A tryptophan, the largest of the amino acids, ends the chain of an ANTAR domain-containing protein from Methanothrix. It belongs to a binding site made of helices and neighboring loops.

The target sequence, possibly one domain of the protein, is: MLSSKELEDMGKAIEEIGAAKSCITGDVLKEAKRVVLEKSLDAAEIYAAQLTGTDQNTELMRVLKISRKNNLSPEAVAQLLDKLNVIETGRW

The binder is a nanobody (VHH), numbered sequentially along its chain, and starts as: QLQLVESGGGLVQAGGSMRLSCAASGSIRGWIMGWHRQAPGKQRELVAAIFAGNTNYDDSVKGRFTISRDNTKNTVYLQMNSLKVEDTAVYYCARRHPVFPDYEYWGQGTQVTVSS

Predicted structure:
């Protein structure tokens, strides 16, 4: 269960990222999630920088930097990455 | 504890206009805010939602209703124009988390009655 502070920080991060569909593939998100949880956010940034295909590395790097800016824990970043492509902000 | 308090409802003639307000006791920035309505004997249905600068409307209200927000006042609005008898319902304000939709909060509702 995320605390009220963590929920607020996640919402602000998503607002800044834009909840629109991302160009990052599910396989890349799964690997980035694994790297964040098993190693660190810094390691995930290194992983993002090594991706081929300029749109994916740029967008994943942007997501990770926004997550850091909003003080998300590794566990919160992992949950954000897990849901990044399925967030629908205009529907209930 | 978060509270959402709707106001501005009442009786209005068809073709008229009305503005609903939803005052939140806490921050609405970073949350999806929405208006739903429930007519007697019907299921609650989404009317309009707003997240950041993005809005979404039920087809039955497009062009007639406008959702907006003021983050500094933690308030969400629904401007309703060209009202129809079919718009008669209890209108509820809601707040939902964009990543974790189980975190969902509702107001107590305000009655809107449109007479012919």
């Amino acid at each position: 269960m995320l605390s009220s502070k963590e929920l607020e920080d996640m919402g602000k991060a998503i607002e800044e990222i834009g909840a629109a569909k991302s160009c990052i593939t599910g396989d890349v998100l799964k690997e980035a999630k694994r790297v964040v949880l098993e190693k660190s956010l810094d390691a995930a940034e290194i992983y993002a920088a090594q991706l081929t295909g300029t749109d994916q590395n740029t967008e994943l790097m942007r997501v990770l930097k926004i997550s850091r800016k909003n003080n998300l824990s590794p566990e919160a970043v992992a949950q954000l990455l897990d849901k990044l492509n399925v967030i629908e902000t205009g529907r209930w | 504890q978060l509270q959402l308090v709707e106001s501005g409802g009442g009786l209005v003639q068809a073709g008229g206009s009305m503005r609903l307000s939803c005052a939140a006791s806490g921050s609405i920035r970073g949350w999806i805010m929405g208006w739903h309505r429930q007519a007697p004997g019907k299921q609650r249905e989404l009317v309009a939602a707003i997240f950041a600068g993005n809005t979404n409307y039920d087809d039955s209200v497009k062009g007639r209703f406008t959702i907006s927000r003021d983050n500094t006042k933690n308030t969400v609005y629904l401007q309703m124009n060209s009202l129809k008898v079919e718009d008669t319902a209890v209108y509820y304000c809601a707040r939902r988390h964009p990543v974790f939709p189980d975190y969902e909060y509702w107001g107590q509702g305000t009655q809107v009655t449109v007479s012919s």

All structures here are computer models, and the effects on binding are predicted from their interfaces, not measured.

At the start, binder I32, H36, L46, A49, A94, R96 and E104 surround that tryptophan, target W92. Of the binder's three variable loops, CDR1 and CDR2 meet target E15, while CDR3 lies against target L7, M10 and I14. Each new design is made from the best so far, the incumbent, and compared with it.

The first design combines A52->H, at a CDR2 contact with target E15, and H97->E, where the CDR3 histidine touches target L7 and hydrogen-bonds to its backbone. Predicted binding is greatly reduced. No reliable pose emerges to explain why, although a glutamate may be poorly suited to a place beside leucine.

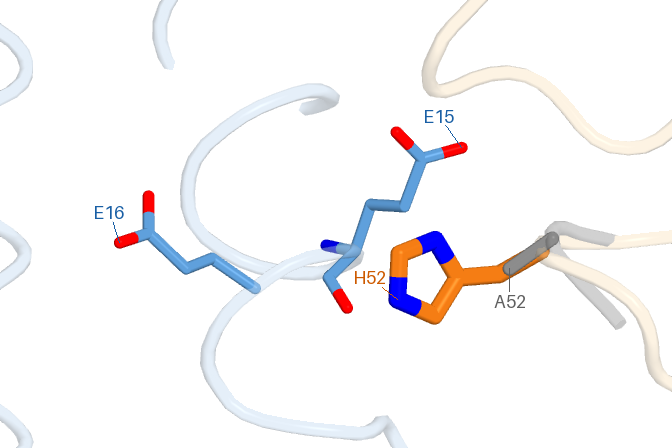
A52->H is overlaid on the earlier pose near target E15 and E16, with the old side chain gray, the new one orange and target residues blue. These views use one predicted model apiece and draw its polar contacts as dashes; a bond that most other predictions lack is treated as absent in the text.

Next come G34->R and N56->D. The glycine only grazes target W92, and the asparagine hydrogen-bonds to the backbone of target G90. The predicted effect is negative. R34 reaches target W92 and D56 forms a salt bridge with target R91, but binder H36 and A94 lose the tryptophan, suggesting that the arginine crowds its pocket.

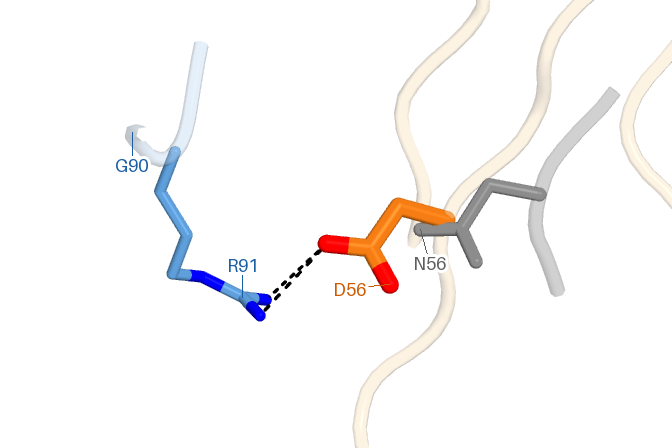
N56->D is shown with target G90 and R91.

Three consecutive CDR3 residues change in R96->I, H97->L and P98->M. The originals rest on target W92, L7 and I14, respectively, and the first two also bond to the target's backbone. This design is predicted to bind far more weakly. It cannot be placed with confidence, perhaps because the hydrophobic replacements offer no side-chain hydrogen bonds.

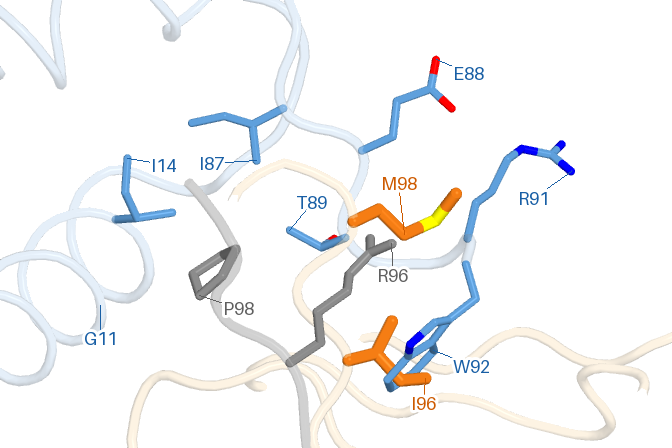
P98->M and R96->I are overlaid on the earlier pose near target I14, I87, R91 and W92.

A94->V and E104->Y alter two neighbors of target W92, which packs against the alanine and hydrogen-bonds to the glutamate. The pair is predicted to diminish binding. Neither new residue keeps a steady target contact, and binder H36 loses the tryptophan, so the added bulk may displace the ring.

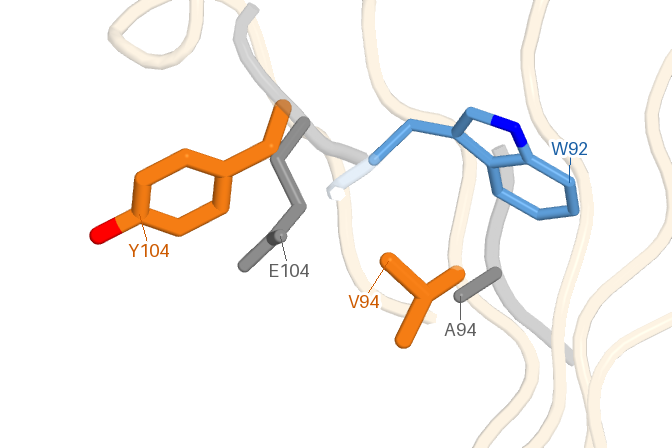
A94->V and E104->Y appear with target W92.

R96->L replaces the arginine that touches target W92 and bonds to the backbone of target R91, while Y103->I replaces a tyrosine lying on target L7. The predicted effect is strongly negative. I103 still meets that leucine, but L96 has no stable partner, which points to the missing arginine as the likelier cause.

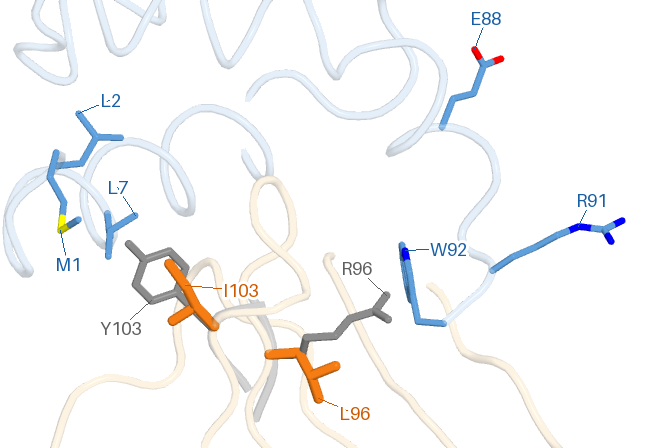
Y103->I and R96->L are drawn with target L2, L7, R91 and W92.

In the next design, R29->S removes a CDR1 salt bridge to target E15, and Y103->P removes the ring resting on target L7. Predicted binding is improved, and this becomes the incumbent. S29 and the backbone of binder G30 both hydrogen-bond to target E15, and binder W31 reaches target E8. P103 makes no lasting contact. The smaller serine may let CDR1 settle closer, though the proline could also help by shaping CDR3.

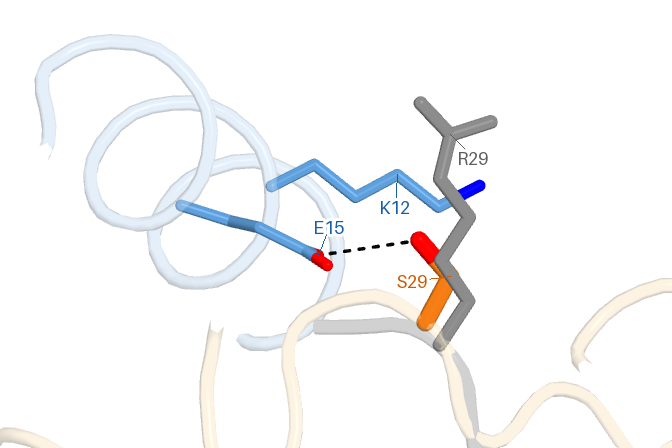
R29->S is shown beside target K12 and E15.

F51->G, A52->Y and R96->K come together. The CDR2 phenylalanine covers target I14, E15 and T89, the alanine touches target E15, and the arginine lies against target W92. Predicted binding falls sharply, with no dependable pose. Trading a ring for glycine plausibly leaves a gap, but the three effects cannot be separated.

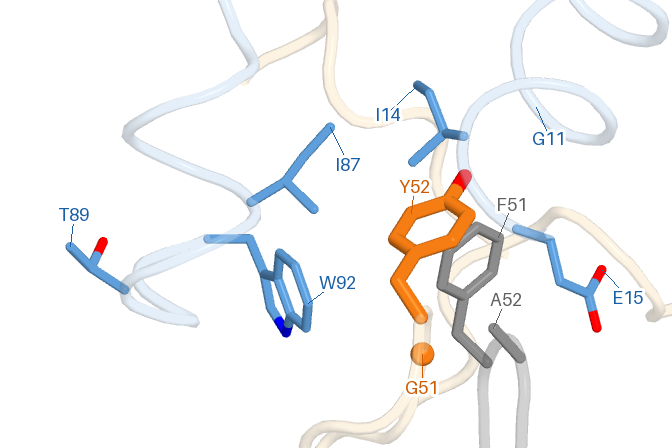
A52->Y and F51->G appear with target I14, E15, I87 and T89.

G30->W and I32->Y put two aromatic rings into CDR1, where the glycine backbone bonds to target E15 and the isoleucine touches target W92. The design is predicted to bind much more weakly. W30 spreads over target E8, G11, K12 and E15, and Y32 keeps the tryptophan contact, but binder S29 loses its hydrogen bond. Bulk at position 30 probably disturbs the loop's close fit.

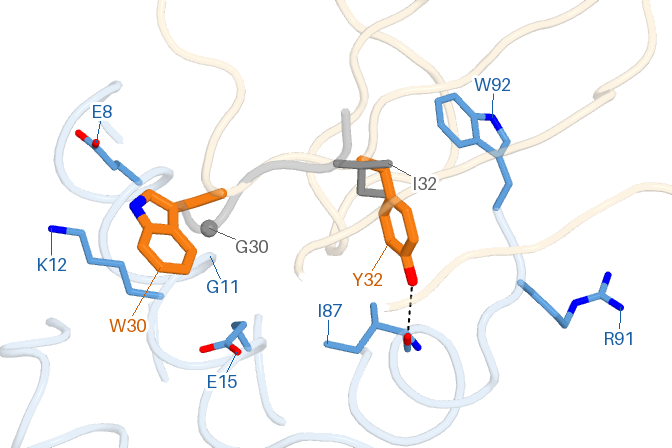
G30->W and I32->Y are drawn with target E8, K12, E15 and W92.

N54->R and N56->K add positive charge to CDR2, whose asparagines only brush target T89 and G90 in the incumbent. Predicted binding is reduced. R54 bonds to the backbone of target I87 and E88, and K56 to that of target G90 and W92. However, binder H36 and L46 lose the tryptophan, which may cost more than the new bonds return.

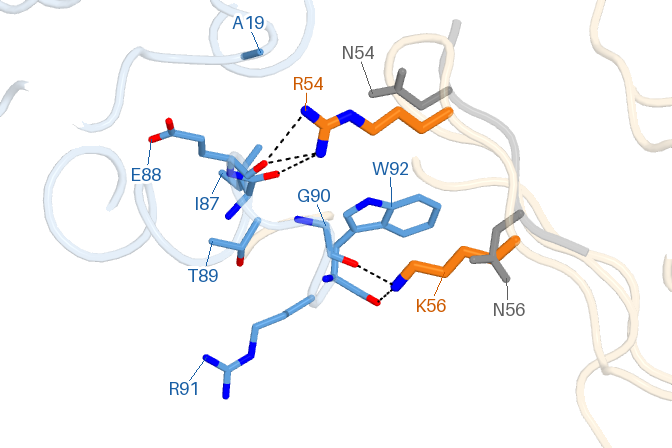
N54->R and N56->K are shown along the target loop from I87 to W92.

S29->R restores the arginine in place of the serine bonded to target E15, and F100->Y adds a hydroxyl to a ring set among target L2, L7, M10 and Q79. Together they are predicted to diminish binding greatly. The salt bridge returns, but the pose shifts, Y100 keeps only target L7, and binder H36 and L46 leave target W92. Either change might drive the movement.

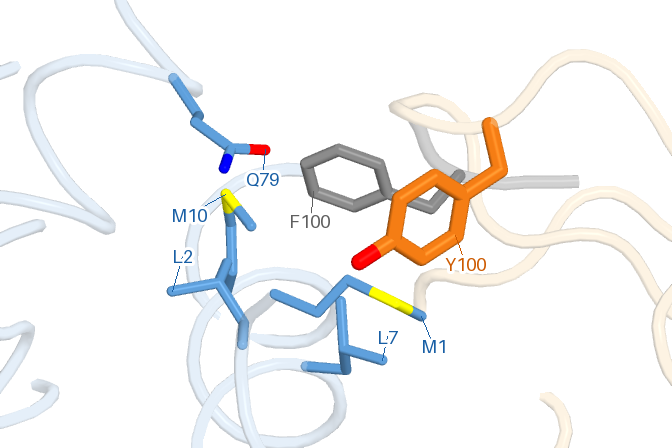
F100->Y appears among target L2, L7, M10 and Q79.

R96->W and E104->Y exchange charged residues for aromatics at target W92, which the arginine touches and the glutamate hydrogen-bonds. The predicted effect is negative. W96 hardly reaches the tryptophan, Y104 finds no steady partner, and binder H36 and L46 lose their contacts with it. The new rings seem to fit this pocket less well than the charged pair.

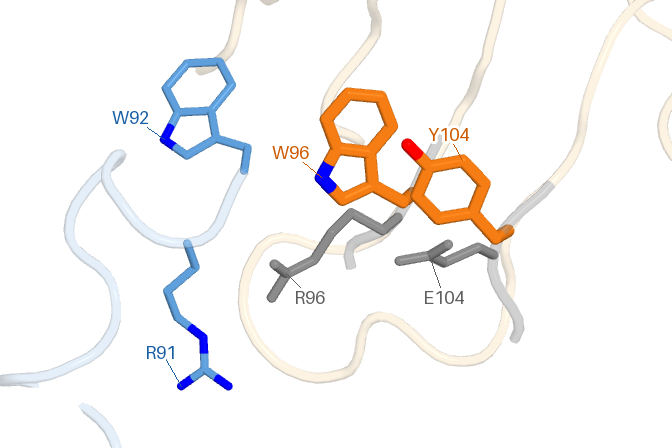
R96->W and E104->Y are drawn beside target R91 and W92.

W31->F, A52->R and P103->Y make one change in each loop. Beforehand, binder W31 touches target E8, the alanine touches target E15, and the proline has no regular contact. This design is predicted to bind more tightly and becomes the incumbent. In a shifted pose, R52 forms a salt bridge with target E88 and bonds to the backbone of target G18. F31 meets target L7 and E8, and Y103 meets target L2 and L7. These gains apparently outweigh the loss of the S29 hydrogen bond and of the H36 and L46 contacts with target W92.

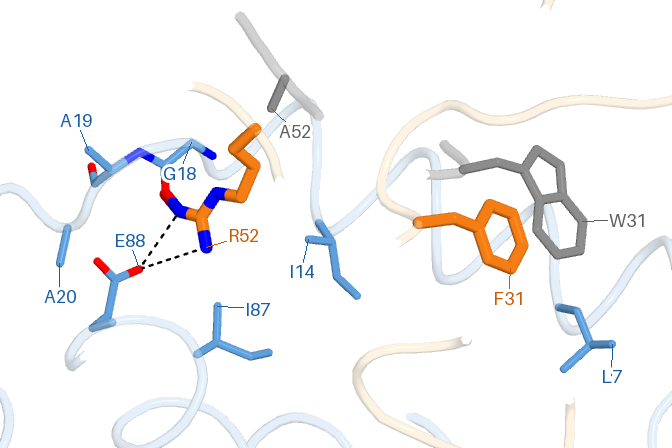
A52->R and W31->F are shown with target L7, I14, G18 and E88.

The next changes are F31->Y, F51->W and Y103->N. The old rings contact target L7 and E8, target I14, I87 and W92, and target L2 and L7, respectively. Predicted binding is much reduced. W51 finds target I14, E15 and T89, but Y31 and N103 make only glancing contact, and binder R52 loses its bond to target G18 as the pose moves. Looser packing around target L7 is one likely cost.

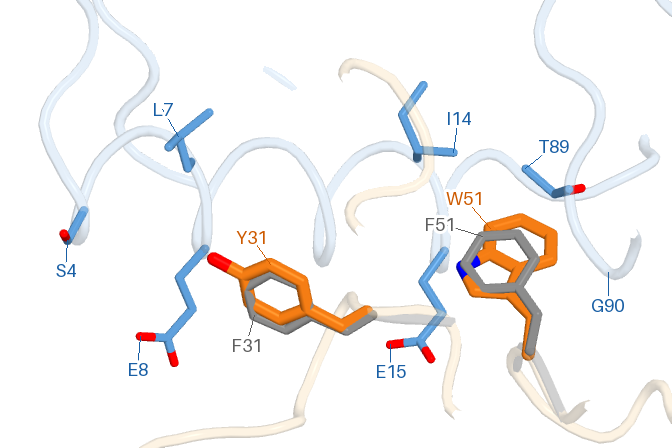
F51->W and F31->Y appear near target L7, E8, I14 and E15, with the old binder overlaid on the new pose.

I32->Y and F100->Y are now paired. The isoleucine lies on target W92, and the phenylalanine on target L2, L7, M10 and Q79. The pair is predicted to boost binding, giving a new incumbent. Y100 keeps the same neighbors, while Y32 bonds to the backbone of target I87 and touches target G90 and W92. Binder H36 and L46 regain the tryptophan, so Y32 may steady the target's terminal loop. Both changes appear earlier in much poorer designs, a reminder that a combination's outcome need not apply to each member.

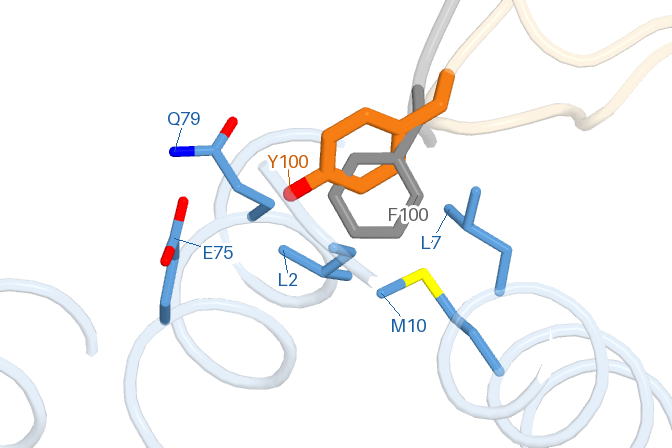
F100->Y is drawn with target L2, L7, M10, E75 and Q79.

S29->H changes a contact with target E15, and F51->K replaces the ring lying on target I14, I87 and E88. The predicted effect is large and negative. H29 touches target K12 instead, and K51 only skims target E88 and W92. A charged lysine is probably a poor cover for the target's two isoleucines.

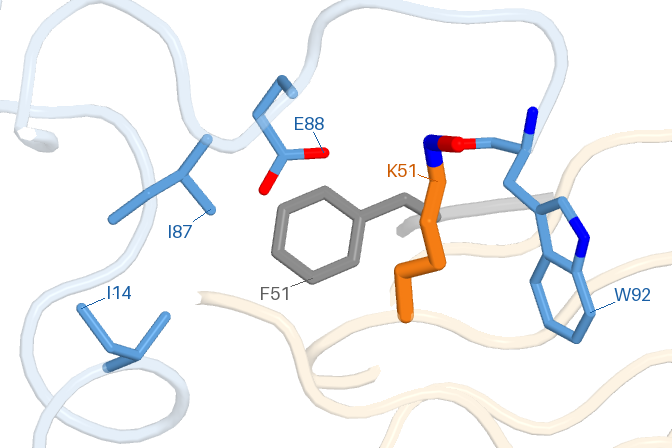
F51->K is shown with target I14, I87, E88 and W92.

In CDR3, V99->K replaces a valine nestled among target M10, Q79, L80 and K83, and Y103->S replaces a tyrosine that now touches target S4 and L7 and bonds to target E8. Predicted binding drops steeply. No trustworthy pose shows why, though a lysine would plausibly be unwelcome in a partly hydrophobic recess beside target K83.

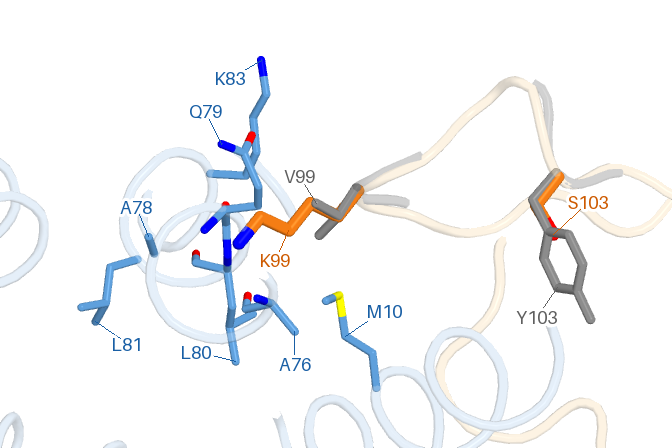
V99->K and Y103->S are overlaid on the earlier pose, with target M10, Q79, L80 and K83.

G30->Y, F51->K and R52->K follow. The glycine backbone bonds to target E15, the phenylalanine covers target I14 and I87, and the arginine engages target E88 and the backbone of target I14 and G18. The design is predicted to bind more weakly. In an altered pose, Y30 lies on target G11, K12 and E15, K51 bonds to the backbone of target W92, and K52 merely grazes target E15. Lysine keeps arginine's charge but seemingly cannot reproduce its network of bonds.

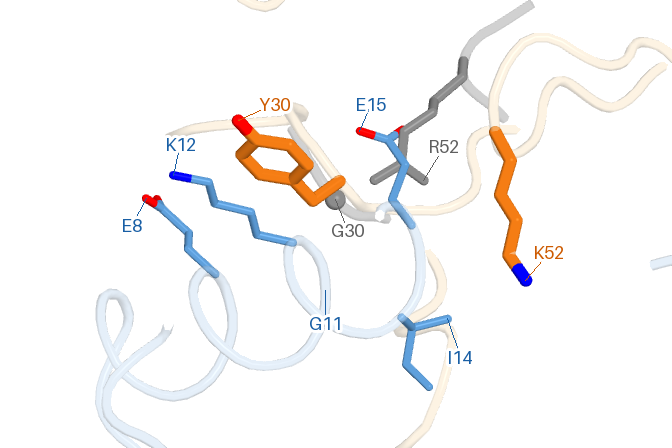
R52->K and G30->Y appear near target G11, K12, I14 and E15, with the old binder overlaid on the new pose.

F51->T and H97->T shrink the ring covering target I14 and I87 and the histidine that touches target M10 and bonds to the backbone of target L7. They are predicted to diminish binding severely. The pose is uncertain, but threonine may be too short for either role.

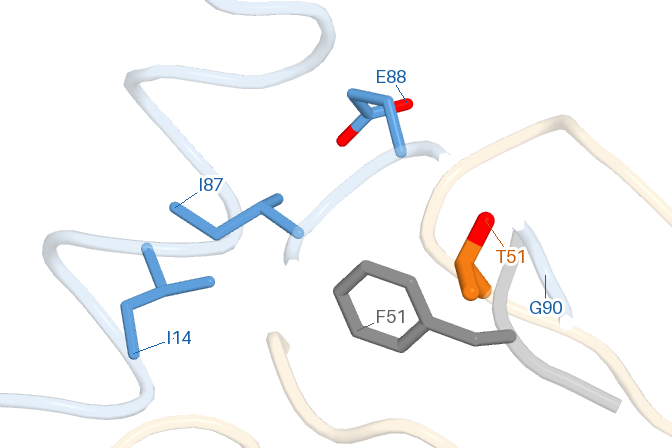
F51->T is drawn with target I14, I87, E88 and G90.

The best design overall carries R29->S, W31->F, I32->Y, A52->R and F100->Y, with Y103 restored, and is predicted to bind far more tightly than the start. Its sequence is: QLQLVESGGGLVQAGGSMRLSCAASGSISGFYMGWHRQAPGKQRELVAAIFRGNTNYDDSVKGRFTISRDNTKNTVYLQMNSLKVEDTAVYYCARRHPVYPDYEYWGQGTQVTVSS

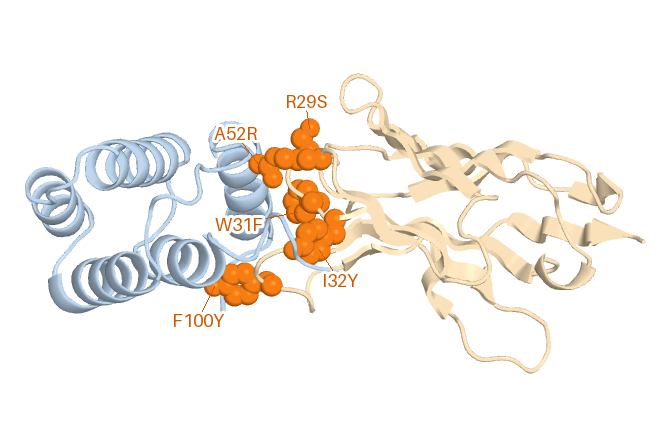
The final complex has the target in pale blue and the binder in pale orange, with side chains that differ from the start as orange spheres.

For this target, the predictions favor a binder that encloses target W92 with Y32, H36, L46, A49, a small A94 and R96. They also favor an aromatic F51 and a compact P98 over target I14 and I87, a hydrophobic V99 against target M10 and L80, and the rings of H97, Y100 and Y103 around target L7, although position 103 can tolerate proline. The preferred polar contacts include R52 reaching target E88 and the nearby backbone, and a small S29 and G30 bringing the CDR1 backbone to target E15.

The predictions disfavor bulk at binder position 30, crowding the tryptophan pocket from positions 34, 94 or 104, replacing R96 or H97, a small or charged residue at 51, and lysine at 99. Because every design combines changes, these preferences for individual positions remain inferences.